# Antibody Fv variants against Rpo11

The target was DNA-directed RNA polymerase subunit Rpo11 from Methanomicrobiales.

Target sequence: MKLKLLELTDDKARILFEGEGNTYIDALATELIRDPQVDVAQRKQAFRFTDPELVVTTVGGRPPLLAITDAAKRLSGYAGEILSQMEALETA

Starting Fv, numbered sequentially along each chain: VH: QITLKESGPTLVKPTQTLTLTCTVSGFSVASNAVNWIRQPPGKALEWLGVIFPKDITGYNAAFMSRLTITKDNSKNQVVLTMNNMDPVDTATYYCARAPEGLGFREFGYWGQGTLVTVSS VL: DIQMTQSPSSLSASVGDRVTITCKASQDISNKLAWYQQKPGKAPKLLIYDASTLHTGVPDRFSGSGYGTDFTFTISSLQPEDIATYFCQQHRNILLTFGQGTKLEIK

In silico complex, binder last:
């Protein structure tokens, strides 16, 4: 996964995710929408099989890169919870 | 002591590709962002782009189609590549870094600059 | 794009004078403005960031103020070594933009 920053202002980020499929970007966009200071979070793609872009806009002075970081941390936490529960099943 | 130094050709012909190297000392490009900025003679500075740790890049949209910034962490170097040079691209080219504890948008450390002339 | 307009474009003053330069942004940049000094043939030198914060090692005769769109840079007592061109720069957005400069000369 390679990232290219296409746009960044105080309230908008547009990031190209080179070499990624749509699933990870869609999950990230869905999690971003849960943030009350995120106005827009959507995947953009010019054509099928091209690299996806994530577009995030924010309100209330929320930095868009911080919103993305926090959403990615929450997704990582969900995966960690699944891992923890599966490990408990294996050792029990 | 933090230093940055630009090196590369001083003369290129129209349509050629410019490659400039910024060699840094006193800090690591693996953990610090480095910017490229140019100044056409007698004109305002123009920000070209930035490379972050883990090779994340950002570019000025006006140059994005022909500009690539890469780096080599082992040599502590950042490389600017600009395709399809034109006489209007004649400028002094600088690499620069923000002061400690600030983001990447203020420039406390600058290279000496290198003048690149584009002419037939 | 955020356009930065400086005034005056040039100015002459005597040693010991108070010098004032202004910078206007085309849209609100909060306090995200830096000031640079550039001498002929040299790289710019950062003097002030966040409108009013002096960069390390900068003499306190340099100062800045402003918020939003209108900003002021002041040299309280001009010294001979202050002959230079001075630039403002907004650092609110990643597309960083610079003022056209003010050339300062000694009478």
């Amino acid at each position: 996964m390679k990232l290219k920053l296409l746009e960044l202002t105080d309230d908008k980020a547009r990031i190209l995710f080179e070499g990624e499929g749509n699933t990870y970007i869609d999950a990230l966009a869905t999690e971003l929408i849960r943030d009350p200071q995120v106005d827009v979070a959507q995947r953009k793609q010019a054509f099928r099989f091209t690299d996806p872009e994530l577009v995030v806009t924010t309100v209330g002075g929320r930095p868009p890169l911080l919103a993305i970081t926090d959403a990615a941390k929450r997704l990582s936490g969900y995966a960690g919870e699944i891992l923890s529960q599966m490990e408990a099943l294996e050792t029990a | 002591q933090i230093t940055l130094k630009e090196s590369g050709p001083t003369l290129v012909k129209p349509t050629q590709t410019l490659t400039l190297t910024c060699t840094v000392s006193g800090f690591s490009v693996a953990s610090n962002a480095v910017n490229w900025i140019r100044q056409p003679p007698g004109k305002a500075l123009e920000w070209l782009g930035v490379i972050f740790p883990k090779d994340i890049t950002g570019y000025n949209a006006a140059f994005m189609s022909r500009l690539t910034i890469t780096k080599d962490n082992s040599k502590n170097q950042v490389v600017l590549t600009m395709n399809n040079m034109d006489p209007v691209d004649t400028a002094t080219y600088y690499c620069a870094r923000a002061p400690e504890g600030l983001g990447f948008r203020e420039f406390g450390y600058w290279g000496q600059g290198t003048l690149v002339t584009v002419s037939s | 794009d955020i356009q930065m307009t400086q005034s005056p474009s040039s100015l002459s003053a005597s040693v010991g004078d108070r010098v004032t330069i202004t910078c206007k942004a085309s849209q609100d940049i909060s306090n995200k403005l830096a000031w640079y000094q550039q001498k002929p043939g040299k790289a710019p030198k950062l003097l002030i960031y966040d409108a009013s914060t002096l960069h390390t090692g900068v003499p306190d005769r340099f100062s800045g103020s402003g918020y939003g769109t209108d900003f002021t840079f002041t040299i309280s007592s001009l010294q001979p070594e202050d002959i230079a061109t001075y630039f403002c720069q907004q650092h609110r957005n990643i597309l960083l933009t610079f003022g056209q400069g003010t050339k300062l000369e000694i009478k």

All structures and binding effects described here were predicted by computation, and none was measured.

## Design 1: heavy Gly58Asp

Heavy Gly58, in CDR-H2, made only glancing contact with target Leu5. Replacing it with aspartate was predicted to weaken binding, and the starting design was kept. The variant could not be placed reliably on the target. There may have been little room for a side chain here, particularly a charged one beside a leucine.

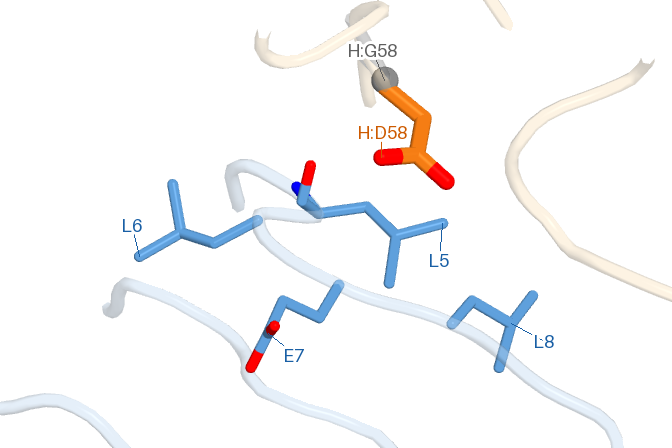
Heavy Gly58Asp is overlaid on the earlier pose near target Leu5 to Leu8, with the old residue gray, the new side chain orange and target residues blue. Throughout, dashed lines are the polar contacts of just the one model drawn; some don't hold up in repeat predictions, and the text doesn't count them.

## Design 2: heavy Lys54Asp and Thr57Ala

Both substitutions fell in CDR-H2, where heavy Lys54 had no consistent target contact and heavy Thr57 formed a backbone-to-backbone hydrogen bond with target Leu5. Predicted binding was reduced, and neither was retained. No dependable pose emerged. Alanine can make the same backbone bond, but it may have supported an extended backbone less well than threonine; the charge reversal could also have contributed.

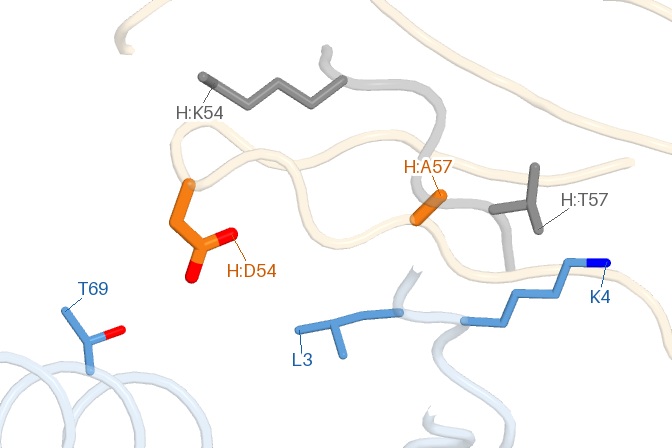
Heavy Lys54Asp and Thr57Ala are shown with target Leu3, Lys4 and Thr69.

## Design 3: heavy Tyr59Phe

This substitution removed the hydroxyl from heavy Tyr59, a CDR-H2 residue lying against target Lys4. Predicted binding was essentially unchanged, so the start remained the best design so far. Phenylalanine kept the Lys4 contact, suggesting that the ring mattered more than the hydroxyl. Elsewhere, the salt bridge between light Arg92 and target Asp10 disappeared without an evident net cost.

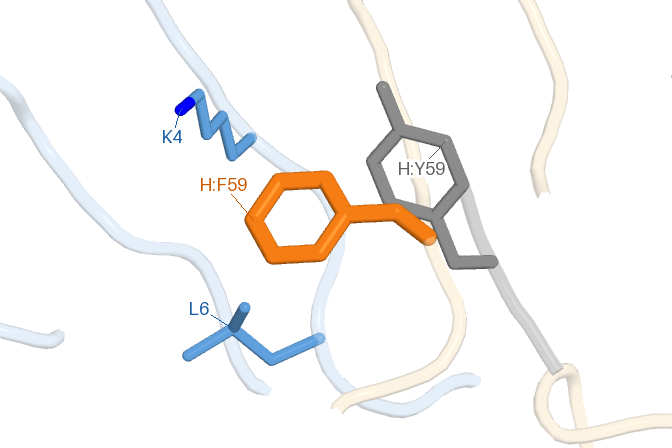
Heavy Tyr59Phe is shown beside target Lys4 and Leu6.

## Design 4: heavy Thr57Ala and light His91Tyr

Heavy Thr57, bonded through its backbone to target Leu5, again became alanine, while light His91 in CDR-L3, which had no persistent target contact, became tyrosine. The pair was predicted to impair binding and was dropped. Its placement on the target was uncertain. Sharing Thr57Ala with design 2 made that substitution a suspect, although it was never tried alone.

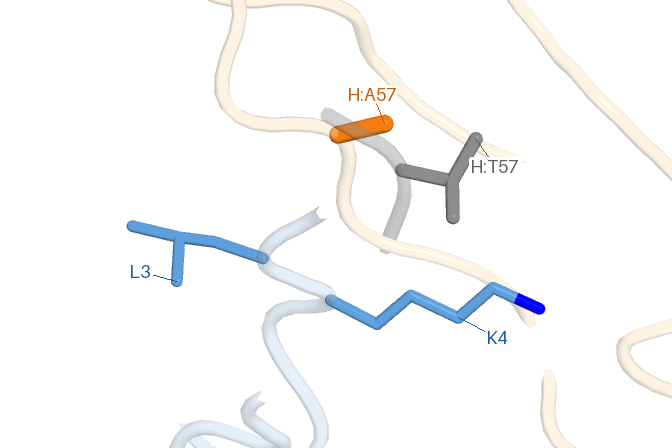
Heavy Thr57Ala is shown with target Leu3 and Lys4.

## Design 5: light Lys32Arg and Arg92Tyr

Light Lys32 in CDR-L1 had no stable target contact, whereas light Arg92 in CDR-L3 lay against target Asp10 and formed a salt bridge with it. Changing them to arginine and tyrosine, respectively, was predicted to strengthen binding, and this became the best design so far.

Light Arg32 now supplied the salt bridge to Asp10, and light Tyr92 rested against target Thr9. The pair probably helped by preserving the charge pairing while adding an aromatic contact with the target loop, though their contributions could not be separated.

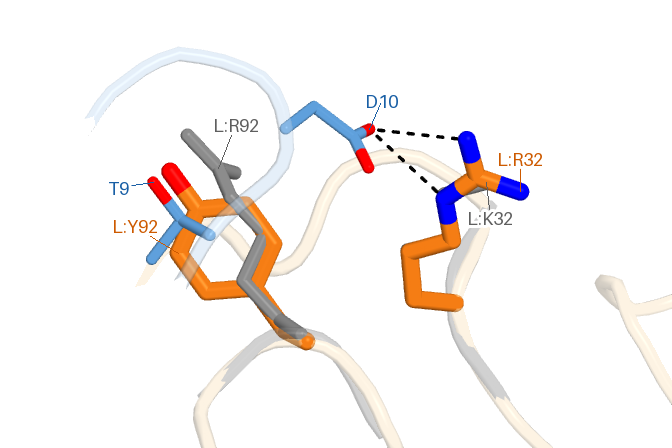
Light Lys32Arg and Arg92Tyr are shown near target Thr9 and Asp10, with the old binder overlaid on the new pose.

## Design 6: light Tyr92Leu

Leucine replaced light Tyr92, which had rested against target Thr9. The result was a poorer predicted binder than design 5, so tyrosine stayed. Leucine only grazed target Leu8, Thr9 and Asp10. Heavy Arg105 also lost its packing against Leu8, and light Asn93 lost its hydrogen bond to that residue's backbone. The broad ring may therefore have helped seat neighboring residues too.

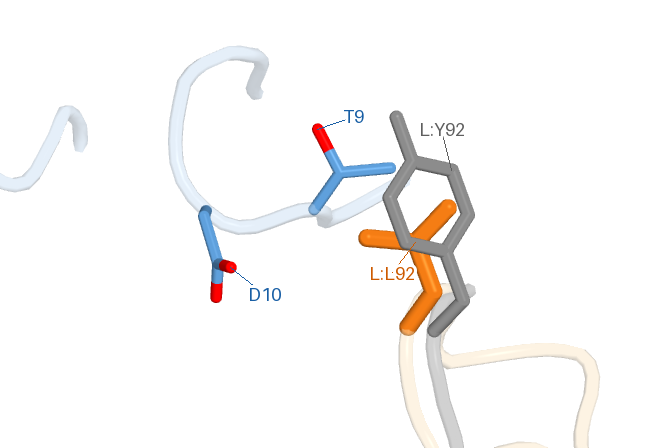
Light Tyr92Leu is shown beside target Thr9 and Asp10.

## Design 7: heavy Phe104Tyr and light Ile94Trp

Heavy Phe104 in CDR-H3 contacted target Leu5 and Leu8. Light Ile94 in CDR-L3 touched target Leu5 and Glu7 and shared a backbone hydrogen bond with Leu8. Enlarging both, to tyrosine and tryptophan, was predicted to be very harmful, and design 5 stood. No reliable complex was obtained. A hydroxyl among the leucines, crowding by the indole, or both could have disrupted this hydrophobic patch.

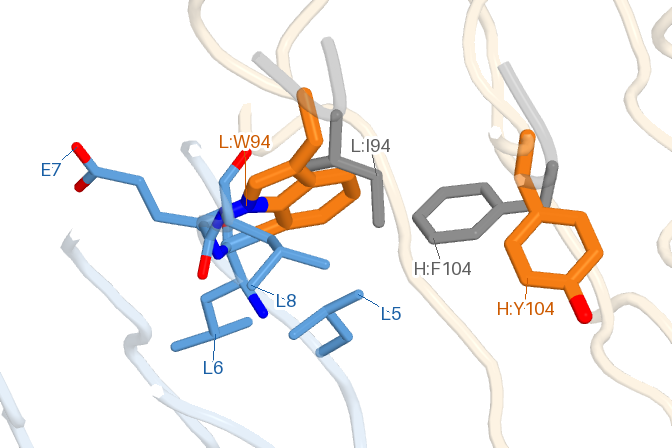
Heavy Phe104Tyr and light Ile94Trp are shown with target Leu5 to Leu8.

## Design 8: heavy Gly58Tyr and Arg105Val

Tyrosine replaced heavy Gly58, which brushed target Leu5, and valine replaced heavy Arg105 in CDR-H3, which leaned on target Leu8 and hydrogen-bonded to its backbone. Predicted binding was sharply reduced, and both were discarded. The bound arrangement was unresolved. Valine cannot donate a side-chain hydrogen bond, and tyrosine may have met the shortage of space suspected in design 1.

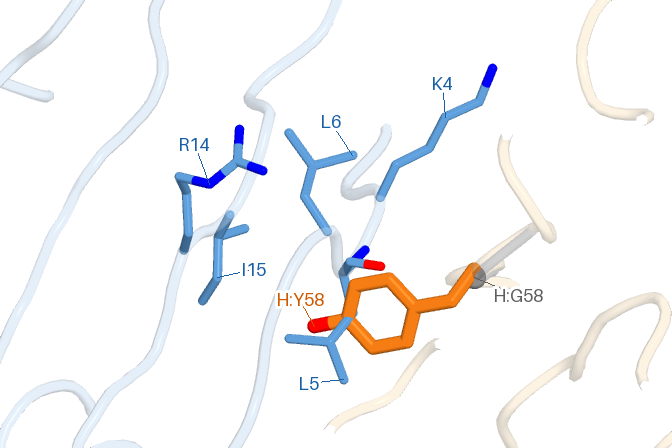
Heavy Gly58Tyr is overlaid on the earlier pose among target Lys4, Leu5, Leu6, Arg14 and Ile15.

## Design 9: heavy Arg105Lys and light Asn93Asp

Heavy Arg105 and light Asn93, in CDR-L3, both hydrogen-bonded to the backbone of target Leu8; the former also packed against Leu8 and the latter against target Thr9. Together, the lysine and aspartate substitutions were predicted to improve binding and were carried forward in the new best design so far.

Both hydrogen bonds and the Thr9 contact survived. However, heavy Lys105 lacked the packing against Leu8, and light Asp93 sat near the like charge of target Glu7. The contacts did not explain the gain.

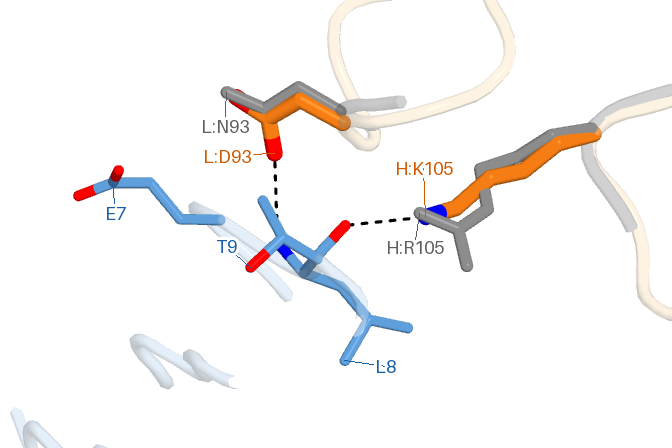
Heavy Arg105Lys and light Asn93Asp are shown with target Glu7, Leu8 and Thr9.

## Design 10: light Tyr92Pro

Light Tyr92, still against target Thr9, was changed to proline. This was predicted to weaken binding greatly relative to design 9 and was not kept. No convincing pose was found. Proline removed the aromatic surface and restricted the backbone, possibly distorting the adjacent CDR-L3 residues that bonded to target Leu8.

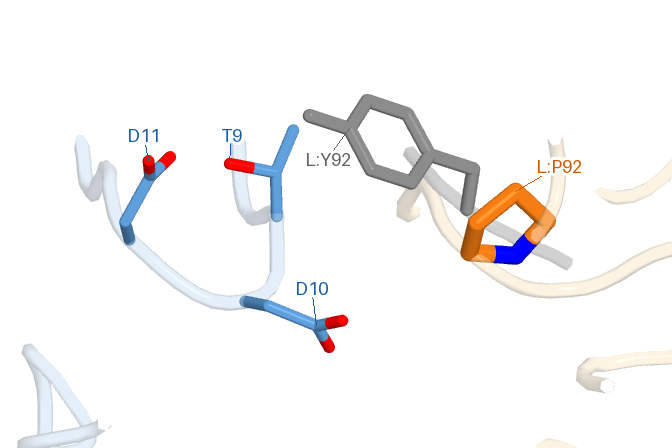
Light Tyr92Pro is shown near target Thr9, Asp10 and Asp11.

## Design 11: heavy Ala33Ser and Lys105Tyr

Serine replaced heavy Ala33 in CDR-H1, which had no regular target contact, and tyrosine replaced heavy Lys105, which bonded to the backbone of target Leu8. This was a much poorer predicted binder, leaving design 9 in place. Without a trustworthy pose, the cause stayed open. A rigid ring may have been unable to reproduce lysine's hydrogen bond, but an effect of the serine could not be excluded.

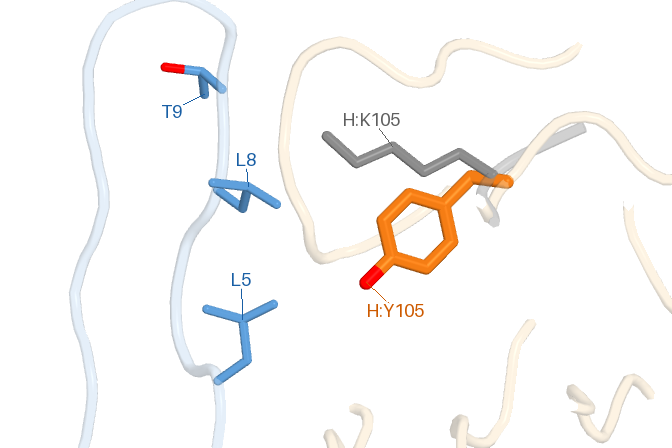
Heavy Lys105Tyr is overlaid on the earlier pose with target Leu5, Leu8 and Thr9.

## Design 12: heavy Thr57Glu and Tyr59Glu

Glutamates replaced heavy Thr57, whose backbone paired with those of target Leu3 and Leu5, and heavy Tyr59, which lay along target Lys4. The substitutions were predicted to impair binding severely, and neither was adopted.

Yet heavy Glu57 formed salt bridges with target Lys2 and Lys4, and heavy Glu59 also paired with Lys4. Meanwhile, the backbone bond to Leu3 vanished, as did the contact between heavy Ile56 and Leu3. Charge pairs carry a desolvation cost, and these probably could not compensate for the poorer fit along the target strand.

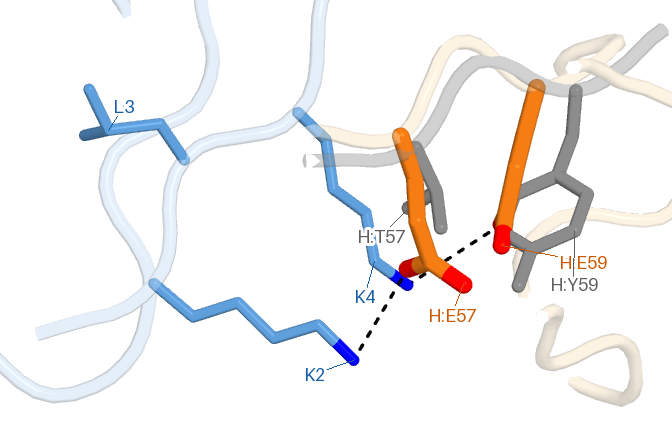
Heavy Thr57Glu and Tyr59Glu are shown with target Lys2, Leu3 and Lys4.

## Design 13: heavy Lys105Asp and light Tyr92Arg

Heavy Lys105, bonded to the backbone of target Leu8, became aspartate, and light Tyr92, against target Thr9, reverted to arginine. Predicted binding was greatly reduced, so design 9 remained the best design so far. The variant had no well-defined pose. Aspartate is short and cannot donate a side-chain hydrogen bond as lysine can, while arginine may have sacrificed the ring's fit against Thr9.

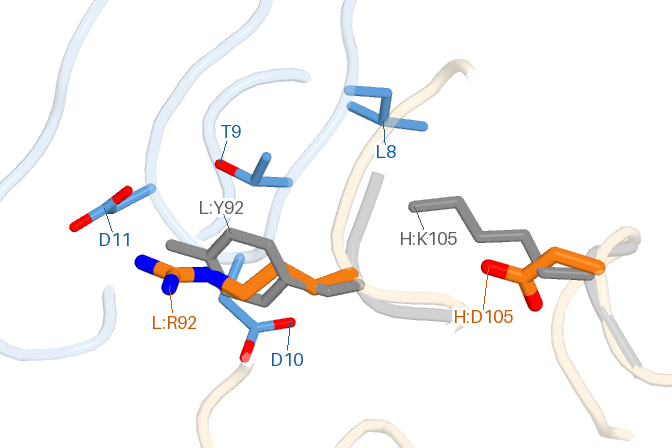
Heavy Lys105Asp and light Tyr92Arg are overlaid on the earlier pose near target Leu8 to Asp11.

## Design 14: light Leu95Gln

Light Leu95 in CDR-L3 had no sustained contact with the target. Glutamine here was predicted to be helpful, making this the best design so far. It only skimmed target Leu6, but neighboring light Ile94 gained packing against target Leu8. The benefit may have been indirect, through a small adjustment of the loop.

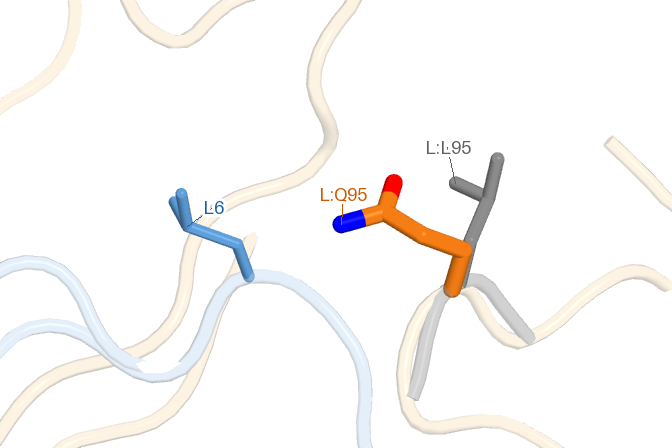
Light Leu95Gln is shown beside target Leu6.

## Design 15: light Arg32Met and Tyr92Ile

Methionine replaced light Arg32, the salt-bridge partner of target Asp10, and isoleucine replaced light Tyr92 at target Thr9. The combination was predicted to be very harmful compared with design 14 and was set aside. It could not be positioned with confidence. Losing both the charge and the ring probably left the target loop poorly engaged.

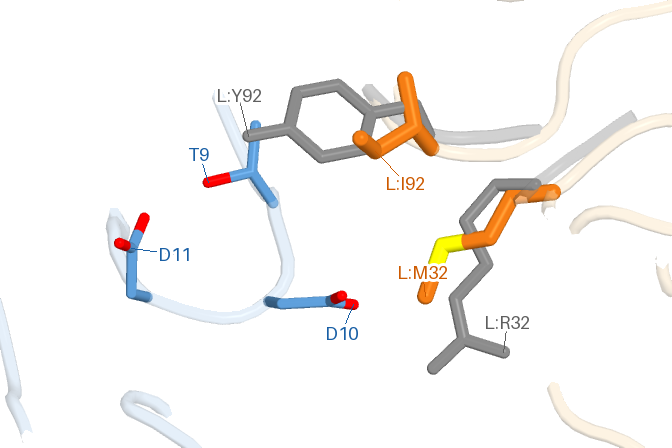
Light Arg32Met and Tyr92Ile are shown with target Thr9, Asp10 and Asp11.

## Design 16: light Arg32Leu

Light Arg32, paired with target Asp10, was changed on its own to leucine. This was predicted to weaken binding, and arginine was retained. Leucine scarcely reached Asp10, although light Gln95 gained a hydrogen bond to the backbone of target Leu6. That bond apparently did not make up for the missing salt bridge.

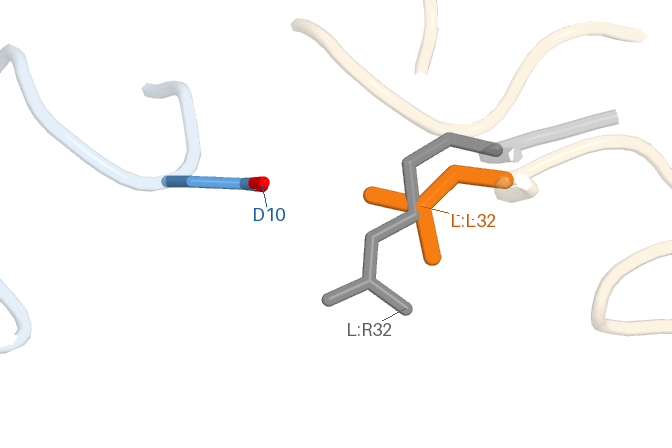
Light Arg32Leu is shown beside target Asp10.

## The final design and what the predictions favored

Design 14 was the best overall and a far better predicted binder than the start, with moderate confidence in its modelled interface. It carried heavy Arg105Lys and light Lys32Arg, Arg92Tyr, Asn93Asp and Leu95Gln.

Final sequence: VH: QITLKESGPTLVKPTQTLTLTCTVSGFSVASNAVNWIRQPPGKALEWLGVIFPKDITGYNAAFMSRLTITKDNSKNQVVLTMNNMDPVDTATYYCARAPEGLGFKEFGYWGQGTLVTVSS VL: DIQMTQSPSSLSASVGDRVTITCKASQDISNRLAWYQQKPGKAPKLLIYDASTLHTGVPDRFSGSGYGTDFTFTISSLQPEDIATYFCQQHYDIQLTFGQGTKLEIK

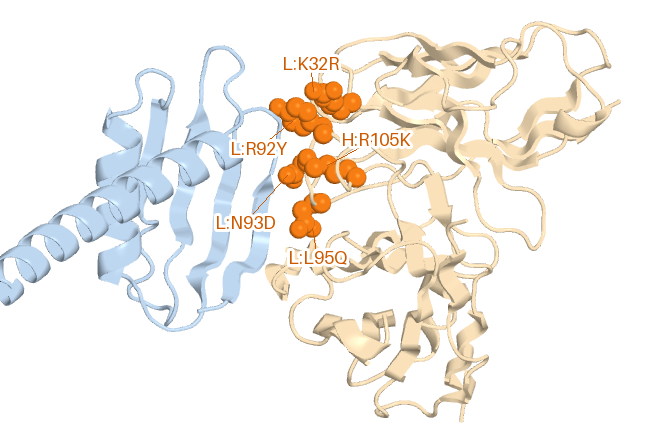
The final complex is shown with the target pale blue, the binder pale orange and side chains that differ from the start as orange spheres.

The predictions favored a binder that hydrogen-bonded to the backbone of the target strand from Leu3 to Leu8. Heavy Thr57 engaged Leu3 and Leu5, while heavy Lys105 and light Asp93 and Ile94 converged on Leu8. Hydrophobic side chains at heavy Phe52, Ile56, Met64 and Phe104 and light Ile94 covered the strand's leucines, and either tyrosine or phenylalanine at heavy position 59 suited target Lys4.

At the adjoining target loop, they favored light Arg32 opposite Asp10 and light Tyr92 against Thr9. They also preferred glycine at heavy position 58, glutamine over leucine at light position 95 and, judging only from paired substitutions, a long, positively charged hydrogen-bond donor at heavy position 105.

They argued against removing the charge at light position 32 or the ring at light position 92, enlarging heavy Phe104 and light Ile94 together, and adding salt bridges at the expense of backbone pairing and hydrophobic fit.